# Designing a minibinder for a DUF3126 domain protein

The surface our binder covers is a patch of β-strands, bordered by acidic loops and short helical stretches, on a DUF3126 domain-containing protein from a Rhodobiaceae bacterium. The binder has 63 residues and three helices.

Target sequence: MKNDEVLSIQRYLRMVFENDSINLRKKDSESNMVNFFVSEENFGEISKDIDPDELDISYSLNVPLKKSLKDTDSLENTLRKIFENSKIILSERGSIEDSKEVTISKTDGDDEFIGVVFEDDNDSCTFSMPILDFDL

Starting binder: MKRRKLEKLLLEELEEYNGEVTDEVIYSILREIAYRTGYPPLNKREQERVAMVAKKAYQRKQQ

Predicted complex (target, then binder):
């Protein structure tokens, strides 16, 4: 990923989560993946979505959580601690049982959908957030 | 059909949908599009990605 892409994504994430401690660190200049840090701790990665047949560019933030999907309050608190953001909310997705919706409570509006927590293998979860060109 | 094109088709259907756009609606429409177009089966992660992208784009357009 190019430096200007990384900086744009970092700025976007800092705005969404209201957290200037979010920082992205490249492993190397040719990787389509960067490490996602909050302060000095690596919580996950951002990958560039490469589809050669499409003009649009998108990215995905993935943060593995060592928690069961069934423990909703613990998951919500874990995300709030990782992101240092008390406005993160997990909610049910109707009859969908293997994932939960993640929103950020807005000060003067409706909650903003940012992604989902989905069940991995082995009783663990991953937070996944799409980052789209129109966000940057 | 590539994933990004499927995302755009789903968004178009959501914009024409009469009613509340819930996650169940999104997955139901995604399955219908896949059936209608003969799109190869997506694994669970890919389905979730398509649904999330379309939902985010739909909500952005409603603002």
């Amino acid at each position: 990923m190019k430096n200007d892409e990384v900086l744009s994504i970092q700025r976007y994430l800092r705005m969404v989560f209201e957290n200037d401690s979010i920082n992205l660190r490249k492993k190397d200049s040719e990787s389509n993946m960067v490490n996602f840090f909050v302060s000095e701790e690596n919580f996950g990665e951002i990958s560039k979505d490469i589809d050669p047949d499409e003009l649009d560019i998108s990215y995905s933030l993935n943060v593995p959580l060592k928690k069961s999907l069934k423990d909703t309050d613990s998951l919500e608190n874990t995300l709030r601690k990782i992101f240092e953001n008390s406005k993160i909310i997990l909610s049910e997705r109707g009859s969908i049982e293997d994932s939960k919706e993640v929103t950020i409570s807005k000060t003067d509006g409706d909650d903003e959908f940012i992604g989902v927590v989905f069940e991995d293998d082995n009783d663990s979860c991953t937070f996944s957030m799409p980052i789209l060109d129109f966000d940057l | 059909m590539k994933r990004r094109k499927l995302e755009k088709l789903l968004l178009e259907e959501l914009e024409e949908y009469n009613g509340e756009v819930t996650d169940e609606v999104i997955y139901s429409i995604l399955r219908e599009i896949a059936y209608r177009t003969g799109y190869p089966p997506l694994n669970k992660r890919e389905q979730e990605r398509v649904a999330m992208v379309a939902k985010k784009a739909y909500q952005r357009k409603q603002q």

All structures and effects on binding described here are computer predictions, not measurements. Each mutant is compared with the parent sequence, the best design so far, and its substitution is carried forward only if it becomes the new parent.

## 1. V53L

Binder V53, on helix 3, rests against target L132. The V53L change seems to hurt predicted binding badly. The mutant has no reliable docked arrangement, so its contacts cannot be read. Leucine is just as hydrophobic as valine but longer, and may not fit the space.

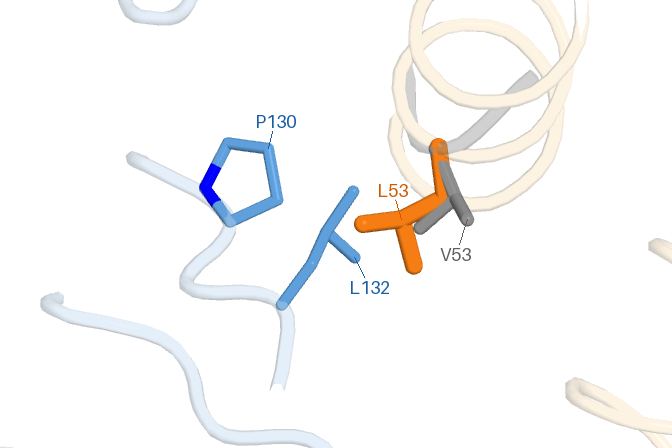
V53L near target P130 and L132, with the old side chain gray, the new one orange and target residues blue. Dashes in these pictures mark polar contacts in a single prediction; a bond that most other predictions lack is treated as absent in the text.

## 2. R49K

Binder R49, on helix 3, forms a salt bridge with target D49 and a hydrogen bond with target S58. From what the model says, R49K likely weakens binding greatly. The binder's placement becomes uncertain. Lysine keeps the charge, so arginine's reach and broad hydrogen-bonding group probably matter too.

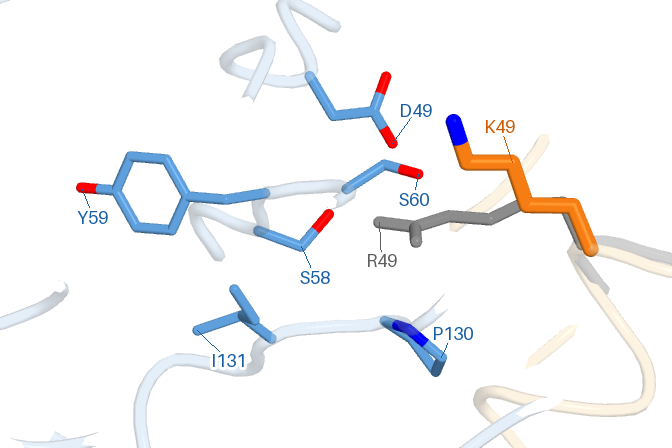
R49K, overlaid on the parent's pose, near target D49, S58 and S60.

## 3. M52E

Binder M52, in the middle of helix 3, lies across target F113, G115, V116 and P130. Incorporating M52E is predicted to reduce affinity sharply. No convincing complex emerges. Burying a carboxylate against this nonpolar patch would cost hydration with little in return.

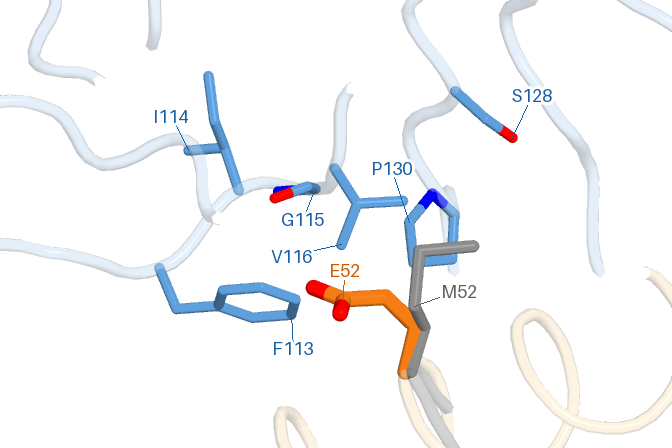
M52E, overlaid on the parent's pose, near target F113, G115, V116 and P130.

## 4. M52Y

Tyrosine now replaces the same methionine on the patch around target G115. With M52Y in the binder, predicted affinity falls. The docking is again uncertain. A rigid ring with a polar tip probably cannot follow the surface as flexible methionine does.

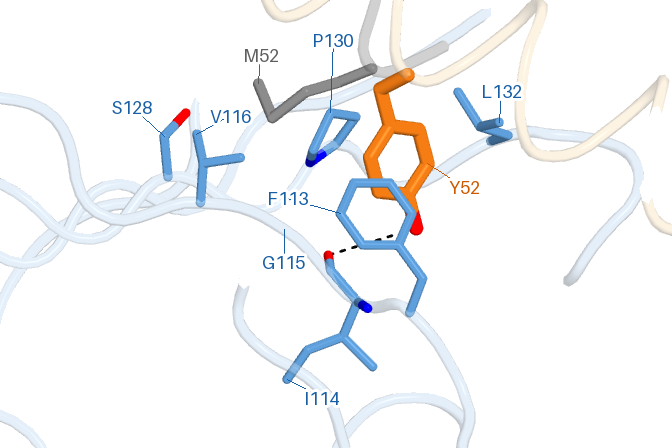
M52Y near target F113, G115, V116 and P130.

## 5. K56Q

Binder K56, on helix 3, hydrogen-bonds to target Y12 and the P130 backbone, leans on L132 and pairs with D135. The modelled effect of K56Q on target engagement is a large loss. The model cannot place this mutant with confidence. Glutamine, shorter and neutral, cannot form the salt bridge and may miss the other partners.

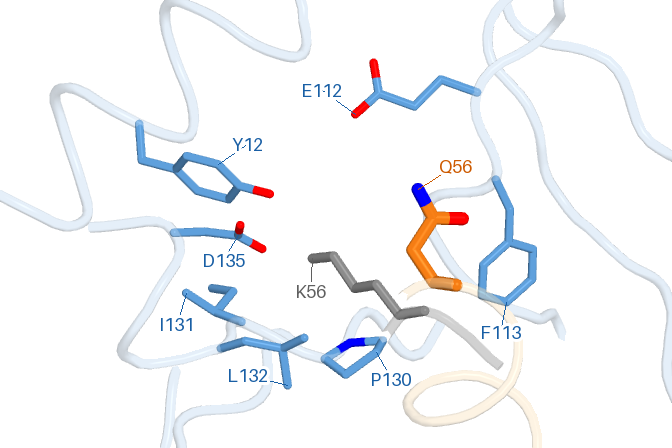
K56Q near target Y12, P130, L132 and D135.

## 6. K55L

Binder K55, also on helix 3, pairs with target E101 while lying against F113. The K55L change seems to hurt in the prediction, and no dependable pose results. Leucine could supply nonpolar contact, but it offers E101 no positive charge, which may explain the loss.

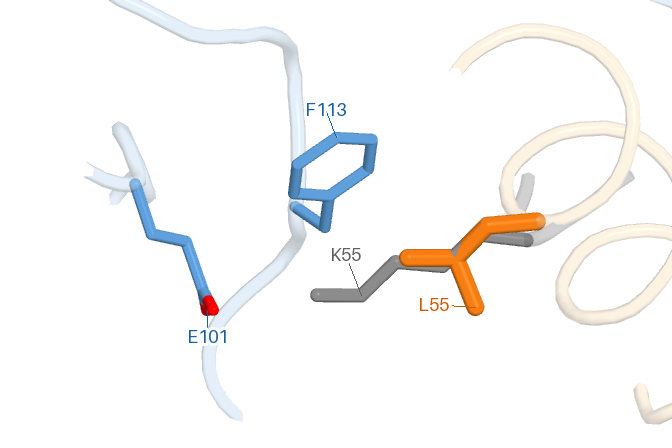
K55L near target E101 and F113.

## 7. Y27N

Binder Y27, on helix 2, sits against target I96. According to the model, Y27N likely has little effect on binding, and the parent sequence stays. Asparagine only grazes I96. Elsewhere, binder R60 gains a hydrogen bond to the target F134 backbone, and binder E48 leaves target V116. The ring appears dispensable in this parent.

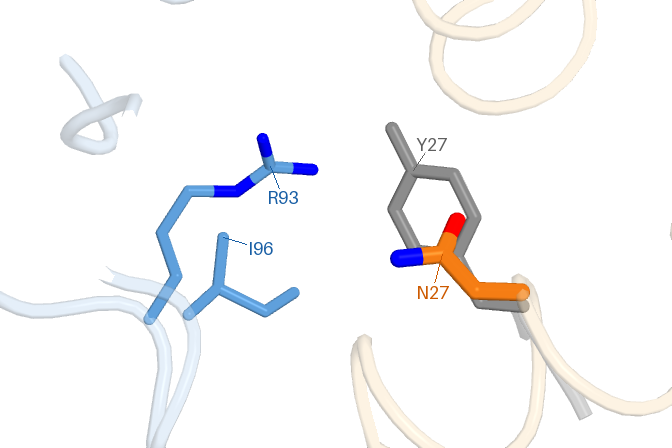
Y27N near target R93 and I96.

## 8. Q59F

Binder Q59, near the end of helix 3, just brushes target F113. Incorporating Q59F is expected to boost affinity, and the mutant becomes the parent sequence. Yet the phenylalanine makes no consistent contact with the target, so the contacts do not explain the gain.

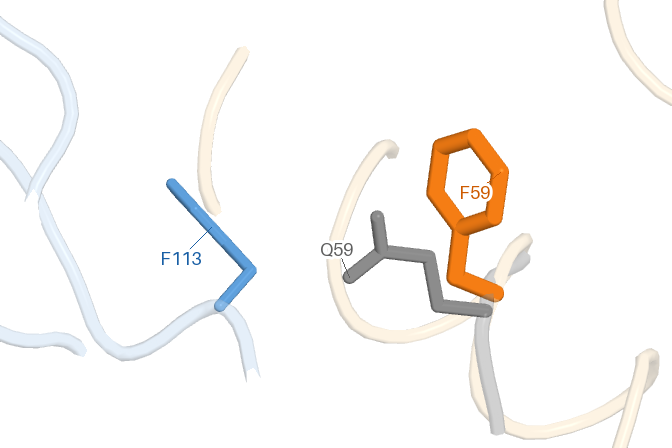
Q59F near target F113.

## 9. E48Y

Binder E48, on helix 3, forms a salt bridge with target R93 and touches V116. When you put E48Y into the binder, computed affinity drops. Tyrosine hydrogen-bonds to target D98 and meets S99 and F118, while binder Y27 picks up R93. These additions apparently cannot replace the charge pair.

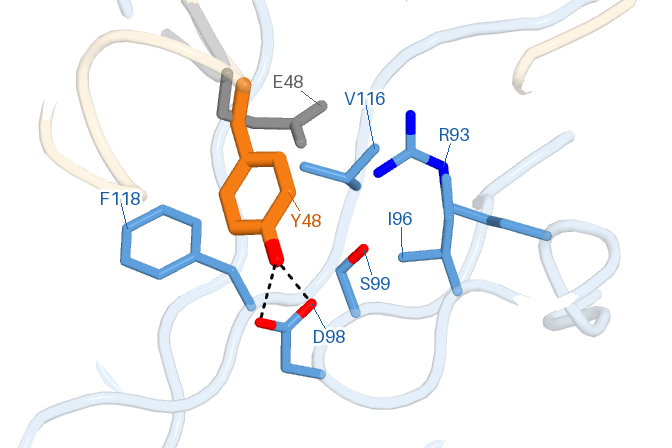
E48Y near target R93, D98, S99 and F118.

## 10. F59L

The parent's F59 has no stable partner on the target. F59L brings a large predicted improvement in target engagement, giving a new parent sequence. Leucine settles against target F113, suggesting that it fits where the bigger ring does not. Binder Y27 and R45 also gain hydrogen bonds to target R93 and N62 respectively, while binder A57 leaves target F134.

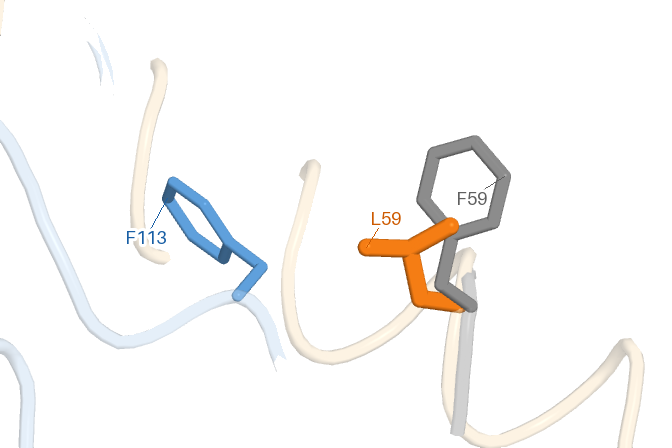
F59L near target F113.

## 11. L59R

Binder L59 lies against target F113. The L59R change seems to hurt modelled binding severely. Arginine still touches F113 and adds a salt bridge to target E101, but binder helices 1 and 2 lose contacts with target D51, R93 and I96. A long, charged residue here may shift the whole binder, so a new salt bridge need not be a net gain.

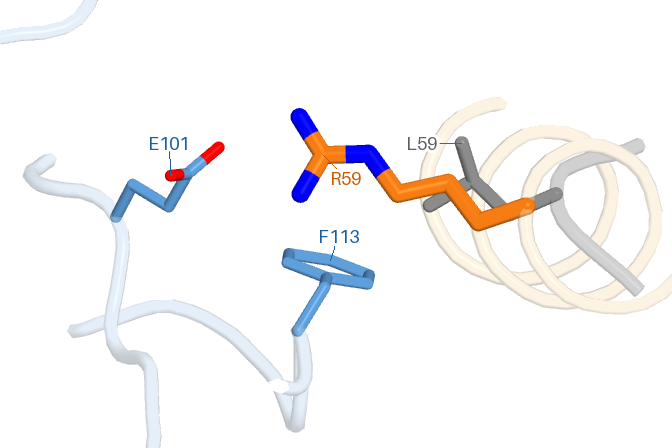
L59R near target E101 and F113.

## 12. K55F

Binder K55 contacts both target E101 and F113. From what the model says, K55F likely diminishes binding by a wide margin. Phenylalanine keeps the F113 contact but loses the salt bridge, and contacts with target R93, I96 and F118 lapse elsewhere. Together with K55L, this suggests that the position needs its charge.

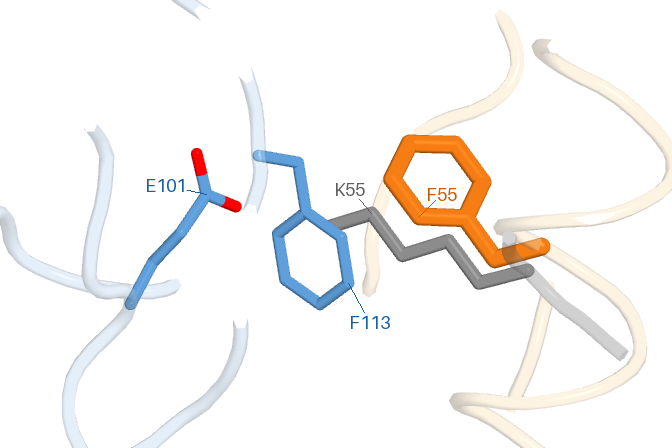
K55F near target E101 and F113.

## 13. R49Y

In this parent, binder R49 pairs with target D49, hydrogen-bonds to target S58 and the Y59 backbone, and rests on S60 and P130. Incorporating R49Y is predicted to reduce affinity. Tyrosine preserves all these contacts except the salt bridge. Since lysine also fares poorly, the site probably needs arginine's charge and shape together.

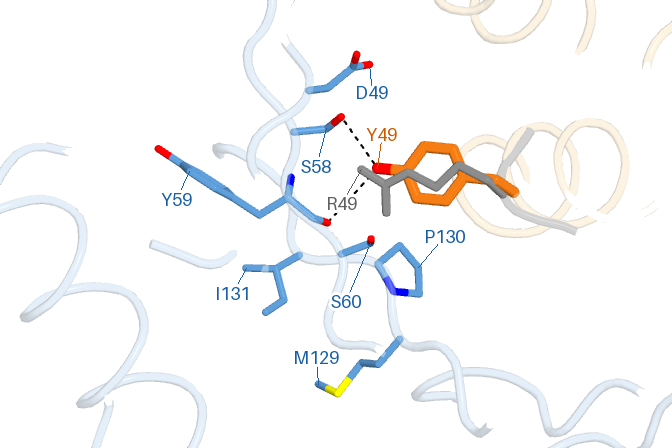
R49Y near target D49, S58, Y59, S60 and P130.

## 14. K8Y

Binder K8, on helix 1, forms salt bridges with target E54 and D56. With K8Y in place, expected affinity falls. Tyrosine touches D56 and hydrogen-bonds to it, but both salt bridges are gone. This acidic loop seems better served by a positive charge.

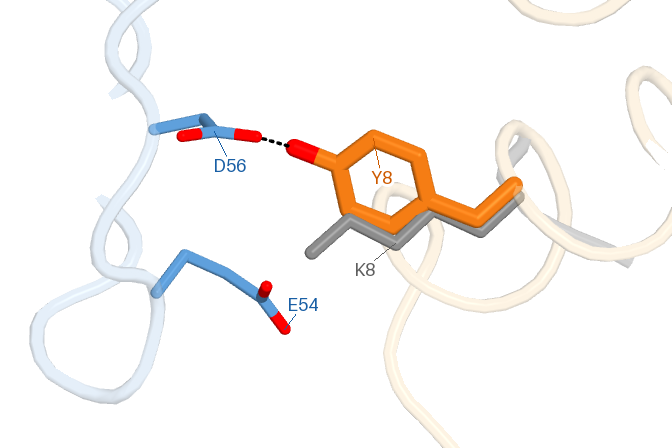
K8Y near target E54 and D56.

## 15. Y27F

Binder Y27 now hydrogen-bonds to target R93 as well as touching I96. Predicted target engagement improves with Y27F, which is carried into the parent sequence. Phenylalanine gives up the hydrogen bond and lies against both R93 and I96. Removing the hydroxyl may let the ring sit more snugly, though the neutral result for asparagine in an earlier parent suggests that this position tunes the interface more than anchors it.

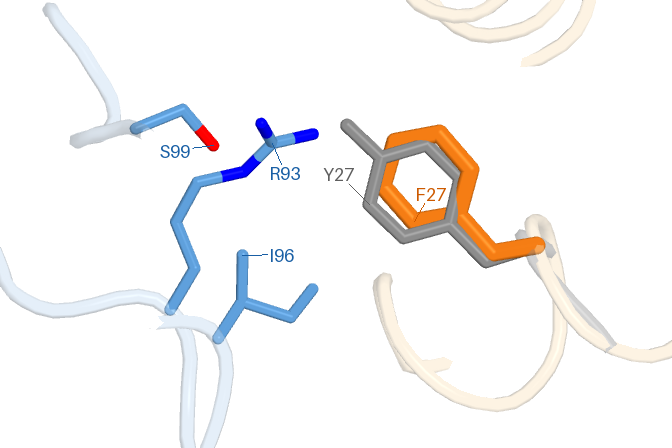
Y27F near target R93 and I96.

## 16. E48H

Binder E48 pairs with target R93, hydrogen-bonds to S99 and touches V116 and F118, but it also sits near the like-charged D98. The E48H change seems to hurt predicted binding. Histidine replaces that repulsion with a hydrogen bond to D98 and keeps F118, but loses R93, S99 and V116. Binder K44 also loses its packing with target D98 and F118. As with tyrosine, the missing salt bridge is a likely cause.

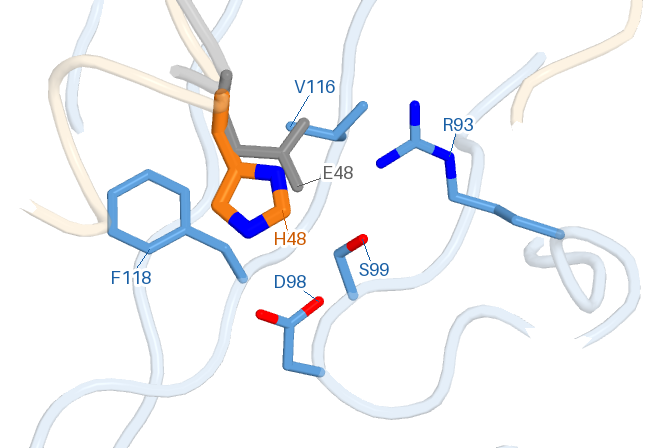
E48H near target R93, D98, S99, V116 and F118.

## The best design

The best design is Y27F+Q59L relative to the start. It is predicted to bind far better than the starting binder, and its interface is modelled with confidence.

Final sequence: MKRRKLEKLLLEELEEYNGEVTDEVIFSILREIAYRTGYPPLNKREQERVAMVAKKAYLRKQQ

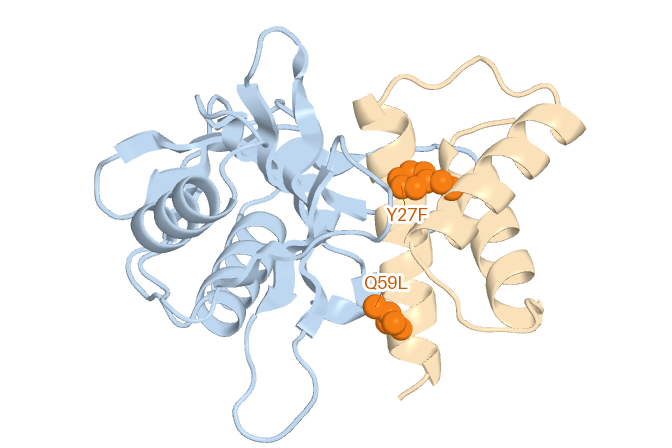
The final complex, with the target pale blue, the binder pale orange and the side chains changed by Y27F+Q59L as orange spheres.

## What this target wants

The predictions favor a binder whose helix 3 carries most of the interface, with closely fitted nonpolar side chains at its center. These are flexible M52 over target F113, G115, V116 and P130, small V53 against target L132, and L59 against target F113. On helix 2, they favor phenylalanine at position 27, beside target R93 and I96.

Around this core, they favor matched charges. Binder R49 meets target D49, binder K55 meets target E101, and binder K56 meets target D135 and nearby hydrogen-bond acceptors. Binder K8 serves target E54 and D56, while the acidic binder E48 pairs with target R93.

The modelled results argue against larger side chains at binder positions 52 and 53, glutamate at 52, arginine at 59 and lysine in place of R49. They also argue against trading these salt bridges for neutral contacts, even when the replacement adds a hydrogen bond or relieves a repulsion.